The target is a DsrE/DsrF-like family protein from Euzebya.

Target sequence: MIASAALVLNAGSANEQTITALGLVERLVERGVTVRVFAHDEAAVLSAGTHPVARAVEGLIRKGVLGGPLQWIVETDASVALGVDGRQATGVIEGDHAELWGVVRDADLVLSVGVGS

Starting binder: MTVEEAKEIFKKYSGDFKVGGKKKELLEEAAELLLEEIKDYSEDTQEKIIKSLSNKKVKELLN

Predicted starting complex, target first:
Amino acid sequence: MIASAALVLNAGSANEQTITALGLVERLVERGVTVRVFAHDEAAVLSAGTHPVARAVEGLIRKGVLGGPLQWIVETDASVALGVDGRQATGVIEGDHAELWGVVRDADLVLSVGVGS
Amino acid sequence: MTVEEAKEIFKKYSGDFKVGGKKKELLEEAAELLLEEIKDYSEDTQEKIIKSLSNKKVKELLN
């Protein structure tokens, strides 16, 4: 049985937490873990072409095709509200809370990374 | 920070979400990979990053 992990991101800045989350995703994918990222709130900008980390996100998506399954899912409402729905990187999947439910339900491990209270 | 300390923080903030937390081996592997990823940061930054892991927002979204 292939292990699966869900990462739920809510932060849109290129801070240490975001960079760590991207690195963790890369390492998990390299280990053959199925990884699904759900980016909501401000995190919807991370995969938009003008964001400082968008190239890294594109690289992870391409690595997923070559090295193992990776899905990068962006909350549609957040993408639209932030004005980046037309600028998401190739391979980004748009989803809503039903997608989040499925991602969390199917995951063996759920991680949340971002700025919180 | 030791590997064991980081694993306890990781379990406390990341592993208590009932929907996804069934494989102890994956949790342990993820904790080890996390520590390797952040090993070059200061201990203060390492602690900050590990503590930022939280299931609170996910629980709110799933209610």

Every structure and binding outcome here is a computed prediction, and none has been measured in an experiment.

## Trial 1: V19Y

The starting binder is the first template, the running best against which each trial is compared. Its Val19 sits in a loop with no stable target contact. Substituting tyrosine leaves predicted binding about the same. The ring finds no lasting partner either, which probably explains the indifference.

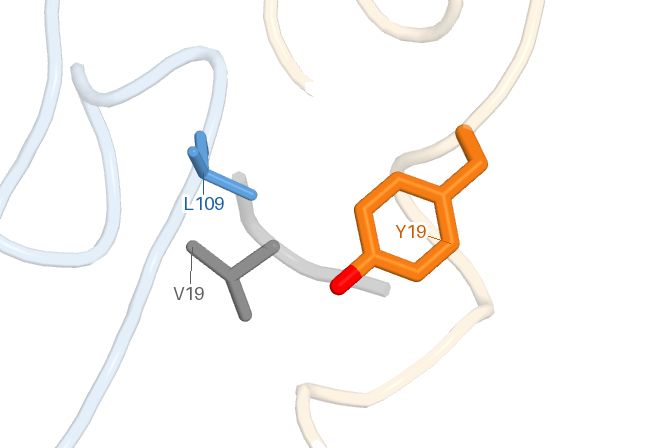
V19Y near the target's Leu109, with the old binder overlaid on the new pose, the old side chain gray, the new one orange and target residues blue. Dashes in these pictures mark polar contacts in a single prediction; the description keeps to bonds found in a majority of the models.

## Trial 2: I38H

Ile38, in the binder's second helix, rests against the target's Thr20. Histidine here underperforms in silico. The complex has no reliable pose to inspect, but a polar ring may be a poor replacement for a branched hydrocarbon.

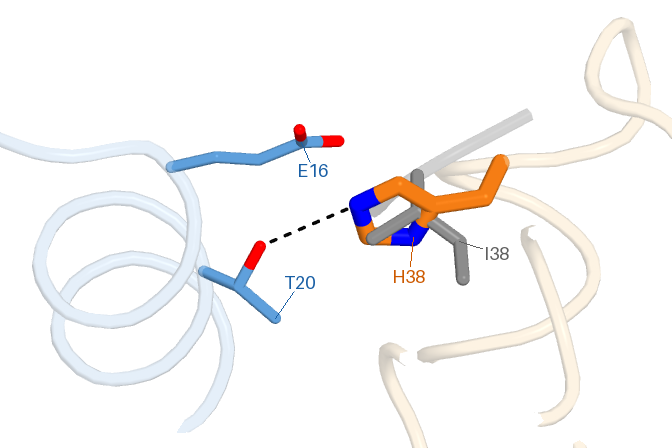
I38H with the target's Glu16 and Thr20.

## Trial 3: K23W

The binder's loop residue Lys23 lies against the target's Asp108. The calculation has no real preference between it and tryptophan, so lysine stays. Trp23 only grazes Asp108, while the binder's Gly20 and Lys22 gain backbone hydrogen bonds to the target's Ala107 and Asp108, perhaps compensating.

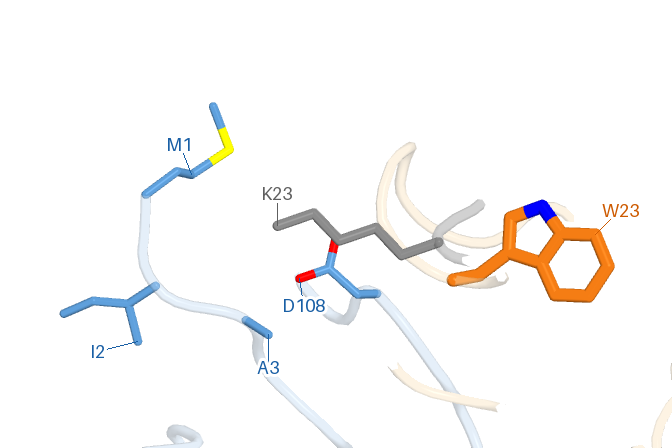
K23W with the target's Met1, Ile2, Ala3 and Asp108.

## Trial 4: E36K/S52K

Glu36 in the binder's second helix touches the target's Arg27, and Ser52 in the third touches the target's Gln17. Changing both to lysine is predicted to weaken binding, and the resulting pose is uncertain. A positive charge near Arg27 could be unwelcome, but either substitution might be responsible.

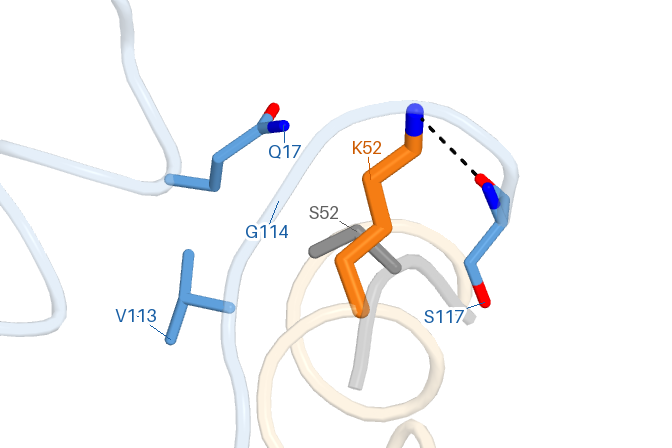
S52K with the target's Gln17, Val113, Gly114 and Ser117.

## Trial 5: L53F

Leu53, in the binder's third helix, contacts the target's Val113. The phenylalanine variant is predicted to bind more tightly and becomes the template. Its ring keeps Val113 and also reaches the target's Thr20, Ala21 and Leu24. It seems to fill a largely hydrophobic space between helix and strand that leucine could not span.

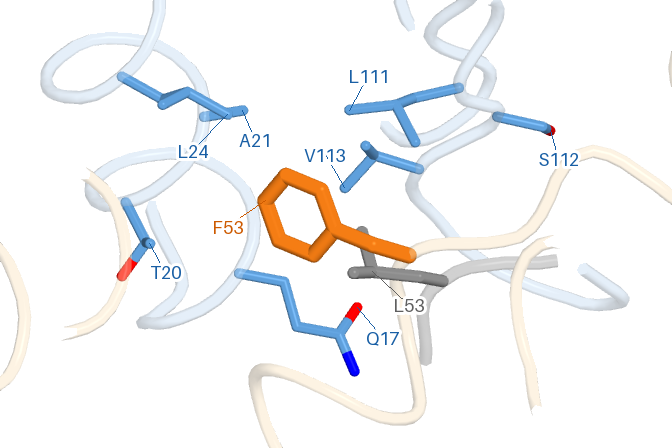
L53F with target residues including Thr20, Ala21, Leu24 and Val113.

## Trial 6: E37D/L62N

The binder's Glu37 lies along the target's Gly23 and Arg27, forming a salt bridge with the arginine. Leu62, in the fourth helix, meets the target's Trp101 and Val104. The calculation disfavors this pair of substitutions. Asp37 keeps the salt bridge but loses the packing, and Asn62 retains only Trp101. Reduced nonpolar contact at either site could account for the decline.

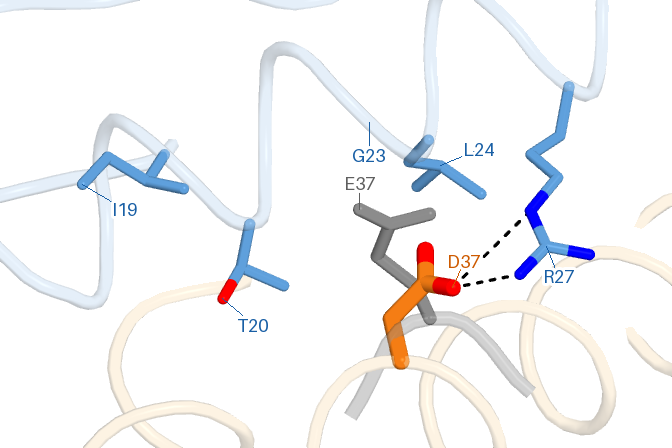
E37D with target residues including Gly23, Leu24 and Arg27.

## Trial 7: E36H

Here the binder's Glu36, which touches the target's Arg27, becomes histidine. Predicted binding hardly moves, and the template is unchanged. His36 makes no persistent contact, suggesting that the glutamate contributes little.

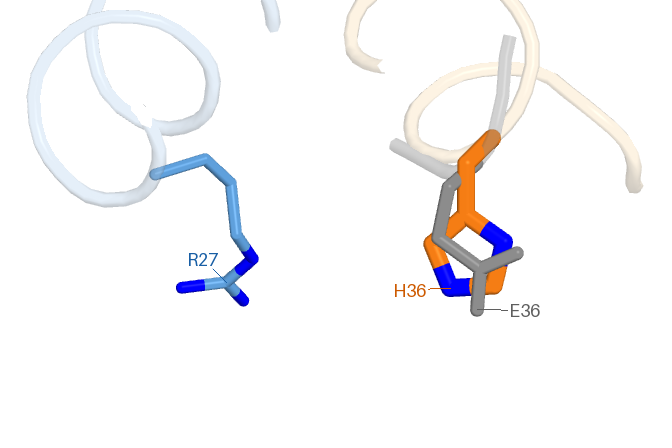
E36H with the target's Arg27.

## Trial 8: F53Q

The binder's Phe53 nestles among the target's Thr20, Ala21, Leu24 and Val113. With glutamine in its place, the design underperforms by a wide margin in silico. No dependable pose emerges. A polar amide probably suits this greasy site much less well than leucine or phenylalanine.

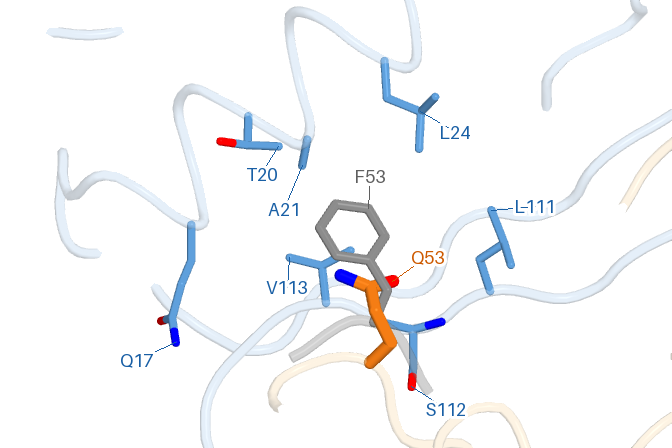
F53Q with target residues including Thr20, Ala21, Leu24 and Val113.

## Trial 9: V19Y/L34V/E36H/I49L

In the template, Val19 has no regular partner, Leu34 skims the target's Thr20 and Leu24, Glu36 touches its Arg27, and Ile49 meets its Glu16 and Thr20. The combination is favored by the calculation, and all four substitutions carry forward.

Tyr19 now lies against the target's Asp108 and Val110, Val34 settles onto Leu24, and Leu49 contacts Glu16 and Gln17. His36 stays free. V19Y and E36H were each neutral alone, which hints at better packing from positions 34 and 49, but the substitutions may also depend on one another.

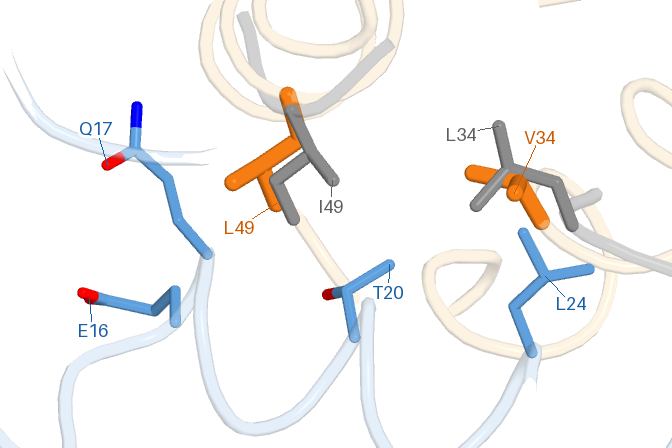
I49L and L34V with the target's Glu16, Gln17, Thr20 and Leu24.

## Trial 10: L26Y/L33S/V58I/L61R

These four binder residues are all hydrophobic. On the target, Leu26 touches Val33, Asp108 and Leu109; Leu33 touches Leu24, Arg27, Leu28 and Arg31; Val58 touches Val8, Val104 and Val110; and Leu61 touches His40 and Leu100. The variant is predicted to bind far more weakly.

New polar contacts abound. Tyr26 hydrogen-bonds to the target's Met1 backbone and Ser33 to Arg31, while Arg61 forms salt bridges with Asp41 and Glu75. However, the contacts from these positions to Leu24, Leu28, Val33, Val104, Leu109 and Val110 disappear. The polar gains apparently cannot repay that lost hydrophobic packing, though no single substitution can be blamed.

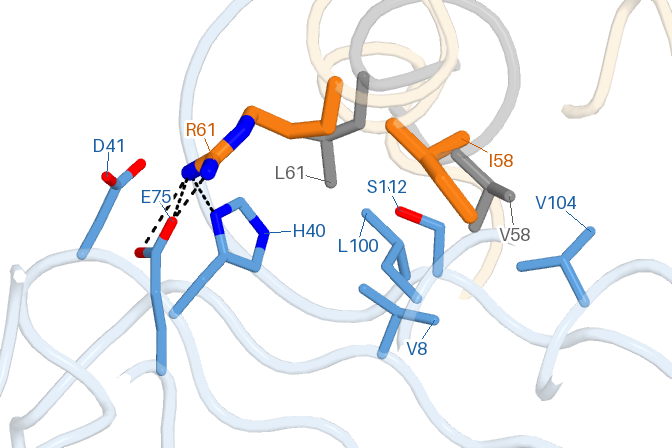
L61R and V58I with target residues including Val8, His40, Asp41 and Glu75.

## Trial 11: L27T/D44E

The binder's loop residue Leu27 leans on the target's Leu109, while Asp44 in the third helix has no consistent contact. The double substitution outperforms the template in silico and replaces it.

Thr27 just brushes the target's Ile2, and Glu44 remains free. Nearby, the binder's Tyr19 gains contact with the target's Arg105, and its Lys22 and Lys24 hydrogen-bond to the backbone of Asp106 and Val104, respectively. A better-seated loop may be the benefit, although the binder's Leu33 and Ser54 lose some contacts and neither substitution is tested alone.

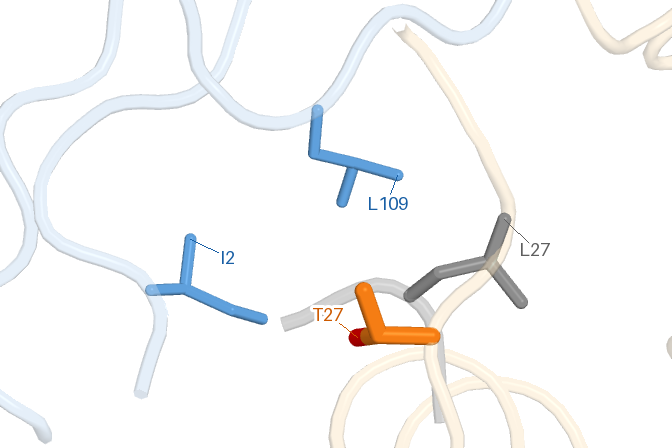
L27T with the target's Ile2 and Leu109.

## Trial 12: K23E

The binder's Lys23 now makes only glancing contact with the target's Asp108. Reversing its charge is predicted to weaken binding sharply. Glu23 is just as peripheral, so direct contacts explain little. Repulsion from Asp108 is plausible and would fit the earlier tolerance of uncharged tryptophan.

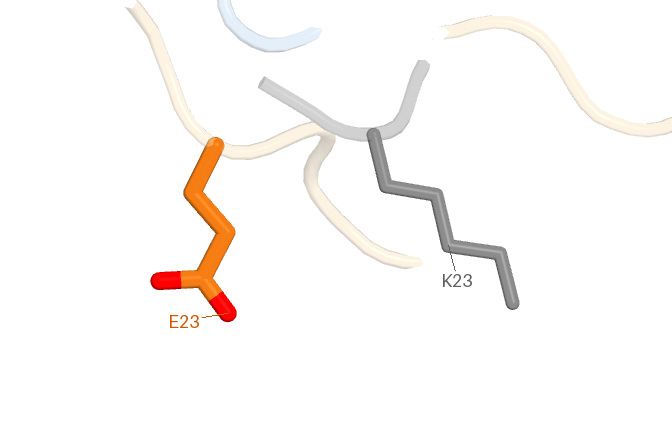
K23E with the old binder overlaid on the new pose and no target residue near enough to draw.

## Trial 13: L61N

Leu61, in the binder's fourth helix, sits against the target's His40 and Leu100. Asparagine is disfavored by the calculation. It scarcely reaches those residues or Trp101, so the shorter, polar side chain probably leaves this patch poorly covered.

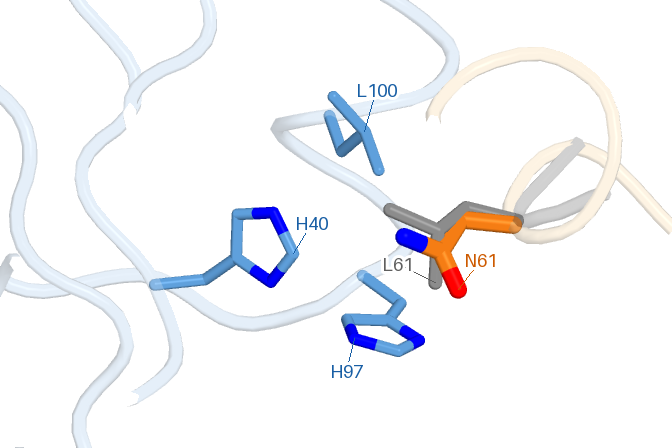
L61N with the target's His40, His97 and Leu100.

## Trial 14: K24A

The binder's Lys24 hydrogen-bonds to the target's backbone at Val104, Arg105 and Ala107, and lies across Val110. Trimming it to alanine produces a large drop in predicted binding. Ala24 holds none of these contacts, and the binder's Lys22 loses its bond to the target's Asp106. The lysine likely anchors the loop by offering its positive tip to carbonyl oxygens at the end of a target helix.

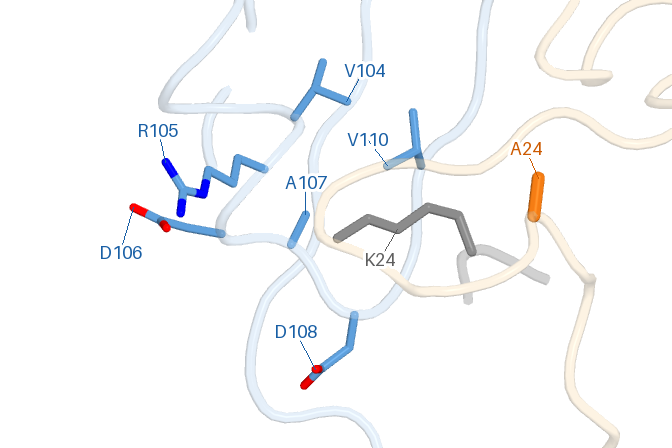
K24A with target residues including Val104, Arg105, Ala107 and Val110.

## Trial 15: S52K/L62A

The binder's Ser52 touches the target's Gln17, and its Leu62 touches Trp101 and Val104. This variant underperforms badly in silico. Lys52 still meets Gln17, but Ala62 loses Val104, as asparagine did. That lost packing is a reasonable suspect, although S52K has also appeared in a weaker design and cannot be cleared.

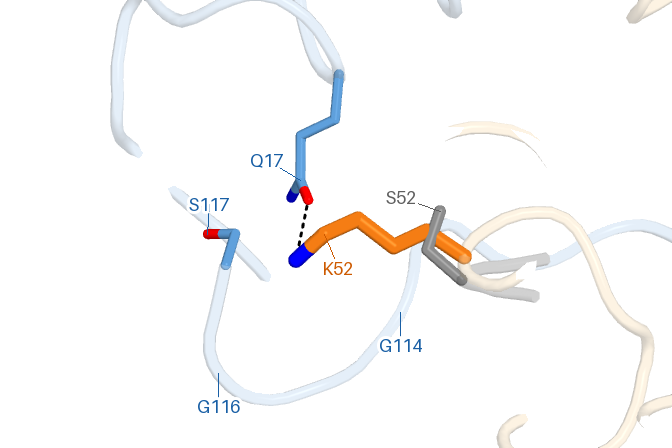
S52K with the target's Gln17, Gly114, Gly116 and Ser117.

## Trial 16: K48N/S54A/L61E/L62E

The binder's Lys48 and Ser54 lightly touch the target's Glu16 and Ser112, respectively. Leu61 and Leu62 together cover the target's His40, Leu100, Trp101 and Val104. The calculation strongly disfavors the set. None of the new residues keeps a stable contact. Placing charges against a mostly hydrophobic patch is the likeliest cost, though the other substitutions may contribute.

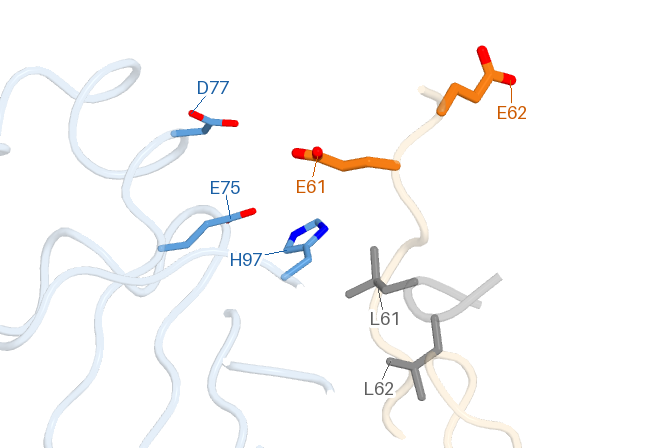
L61E and L62E with the target's Glu75, Asp77 and His97, the old binder overlaid on the new pose.

## Trial 17: E47R

Glu47, in the binder's third helix, has no lasting contact with the target. Arginine is predicted to strengthen binding, and this variant becomes the template. Arg47 has no target partner either, so contacts do not explain the gain. Longer-range electrostatics or an effect on the binder's own fold is possible.

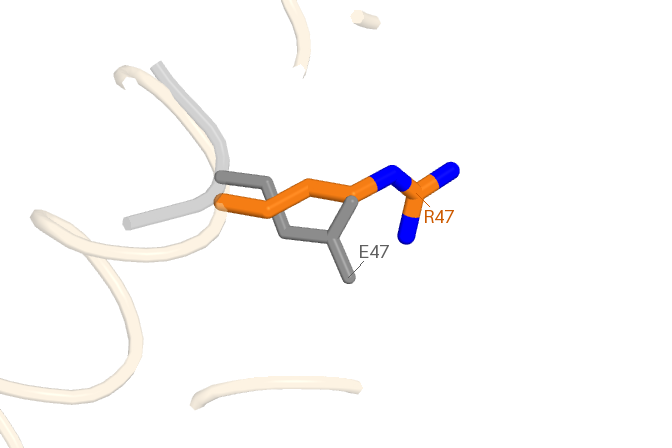
E47R, with no target residue near enough to draw.

## Trial 18: G20F/E37M

The binder's loop residue Gly20 grazes the target's Arg105, while Glu37 contacts its Gly23 and Leu24 and pairs with Arg27. The variant is predicted to bind much more weakly. Phe20 reaches the target's Trp101, Val104 and Arg105, and Met37 lies along Gly23, Leu24 and Arg27. However, the salt bridge to Arg27 is gone, as is one between the binder's Lys22 and the target's Asp108. Those losses, or strain from replacing a flexible glycine, may outweigh the added packing.

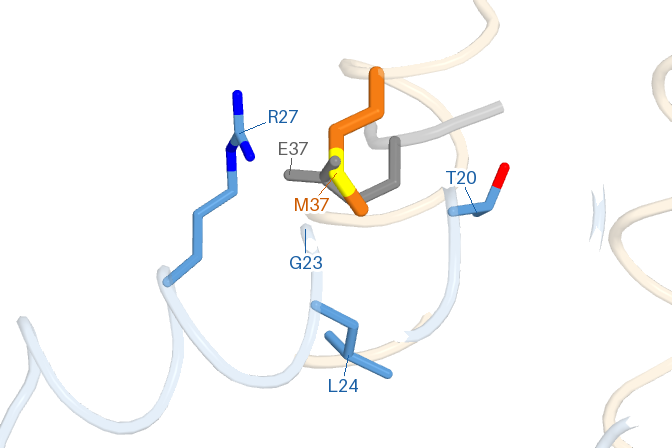
E37M with the target's Thr20, Gly23, Leu24 and Arg27.

## What the predictions favor

The best design comes from trial 17 and carries V19Y/L27T/L34V/E36H/D44E/E47R/I49L/L53F. It far outperforms the starting binder in silico, and its interface is modelled with confidence.

Final binder: MTVEEAKEIFKKYSGDFKYGGKKKELTEEAAELVLHEIKDYSEETQRKLIKSFSNKKVKELLN

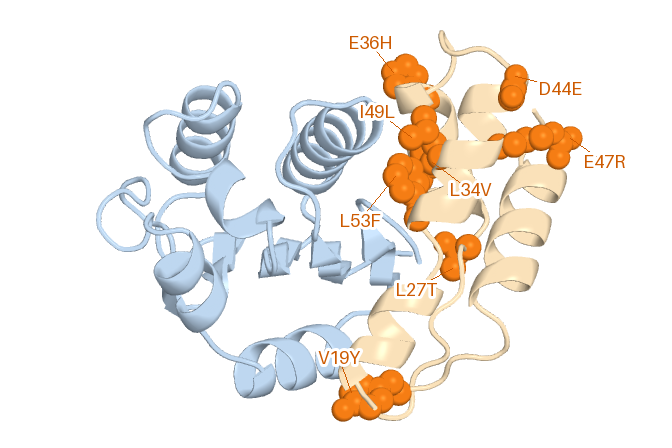
The final complex, with the target pale blue, the binder pale orange and side chains that differ from the start as orange spheres.

The predictions favor broad hydrophobic coverage of this target. The clearest case is an aromatic ring at binder position 53, by the target's Thr20 and Val113. The binder's Leu33, Val34, Ile38 and Leu49 line the target helix running from Glu16 to Arg31, while its Val58, Leu61 and Leu62 cover the patch around the target's Val8, Leu100, Trp101 and Val104.

Charged residues are favored at particular sites. The binder's Lys24 needs the reach to hydrogen-bond to the target backbone around Val104 to Ala107. The binder's Lys22 and Glu37 supply salt bridges to the target's Asp108 and Arg27, and arginine is preferred to glutamate at binder position 47 for reasons that remain unclear.

The calculations argue against polar replacements at binder positions 38, 53 and 61, a negative charge at 23, and truncating Lys24. With less certainty, because those substitutions came in groups, they also discourage giving up Leu62 or trading hydrophobic packing for extra hydrogen bonds.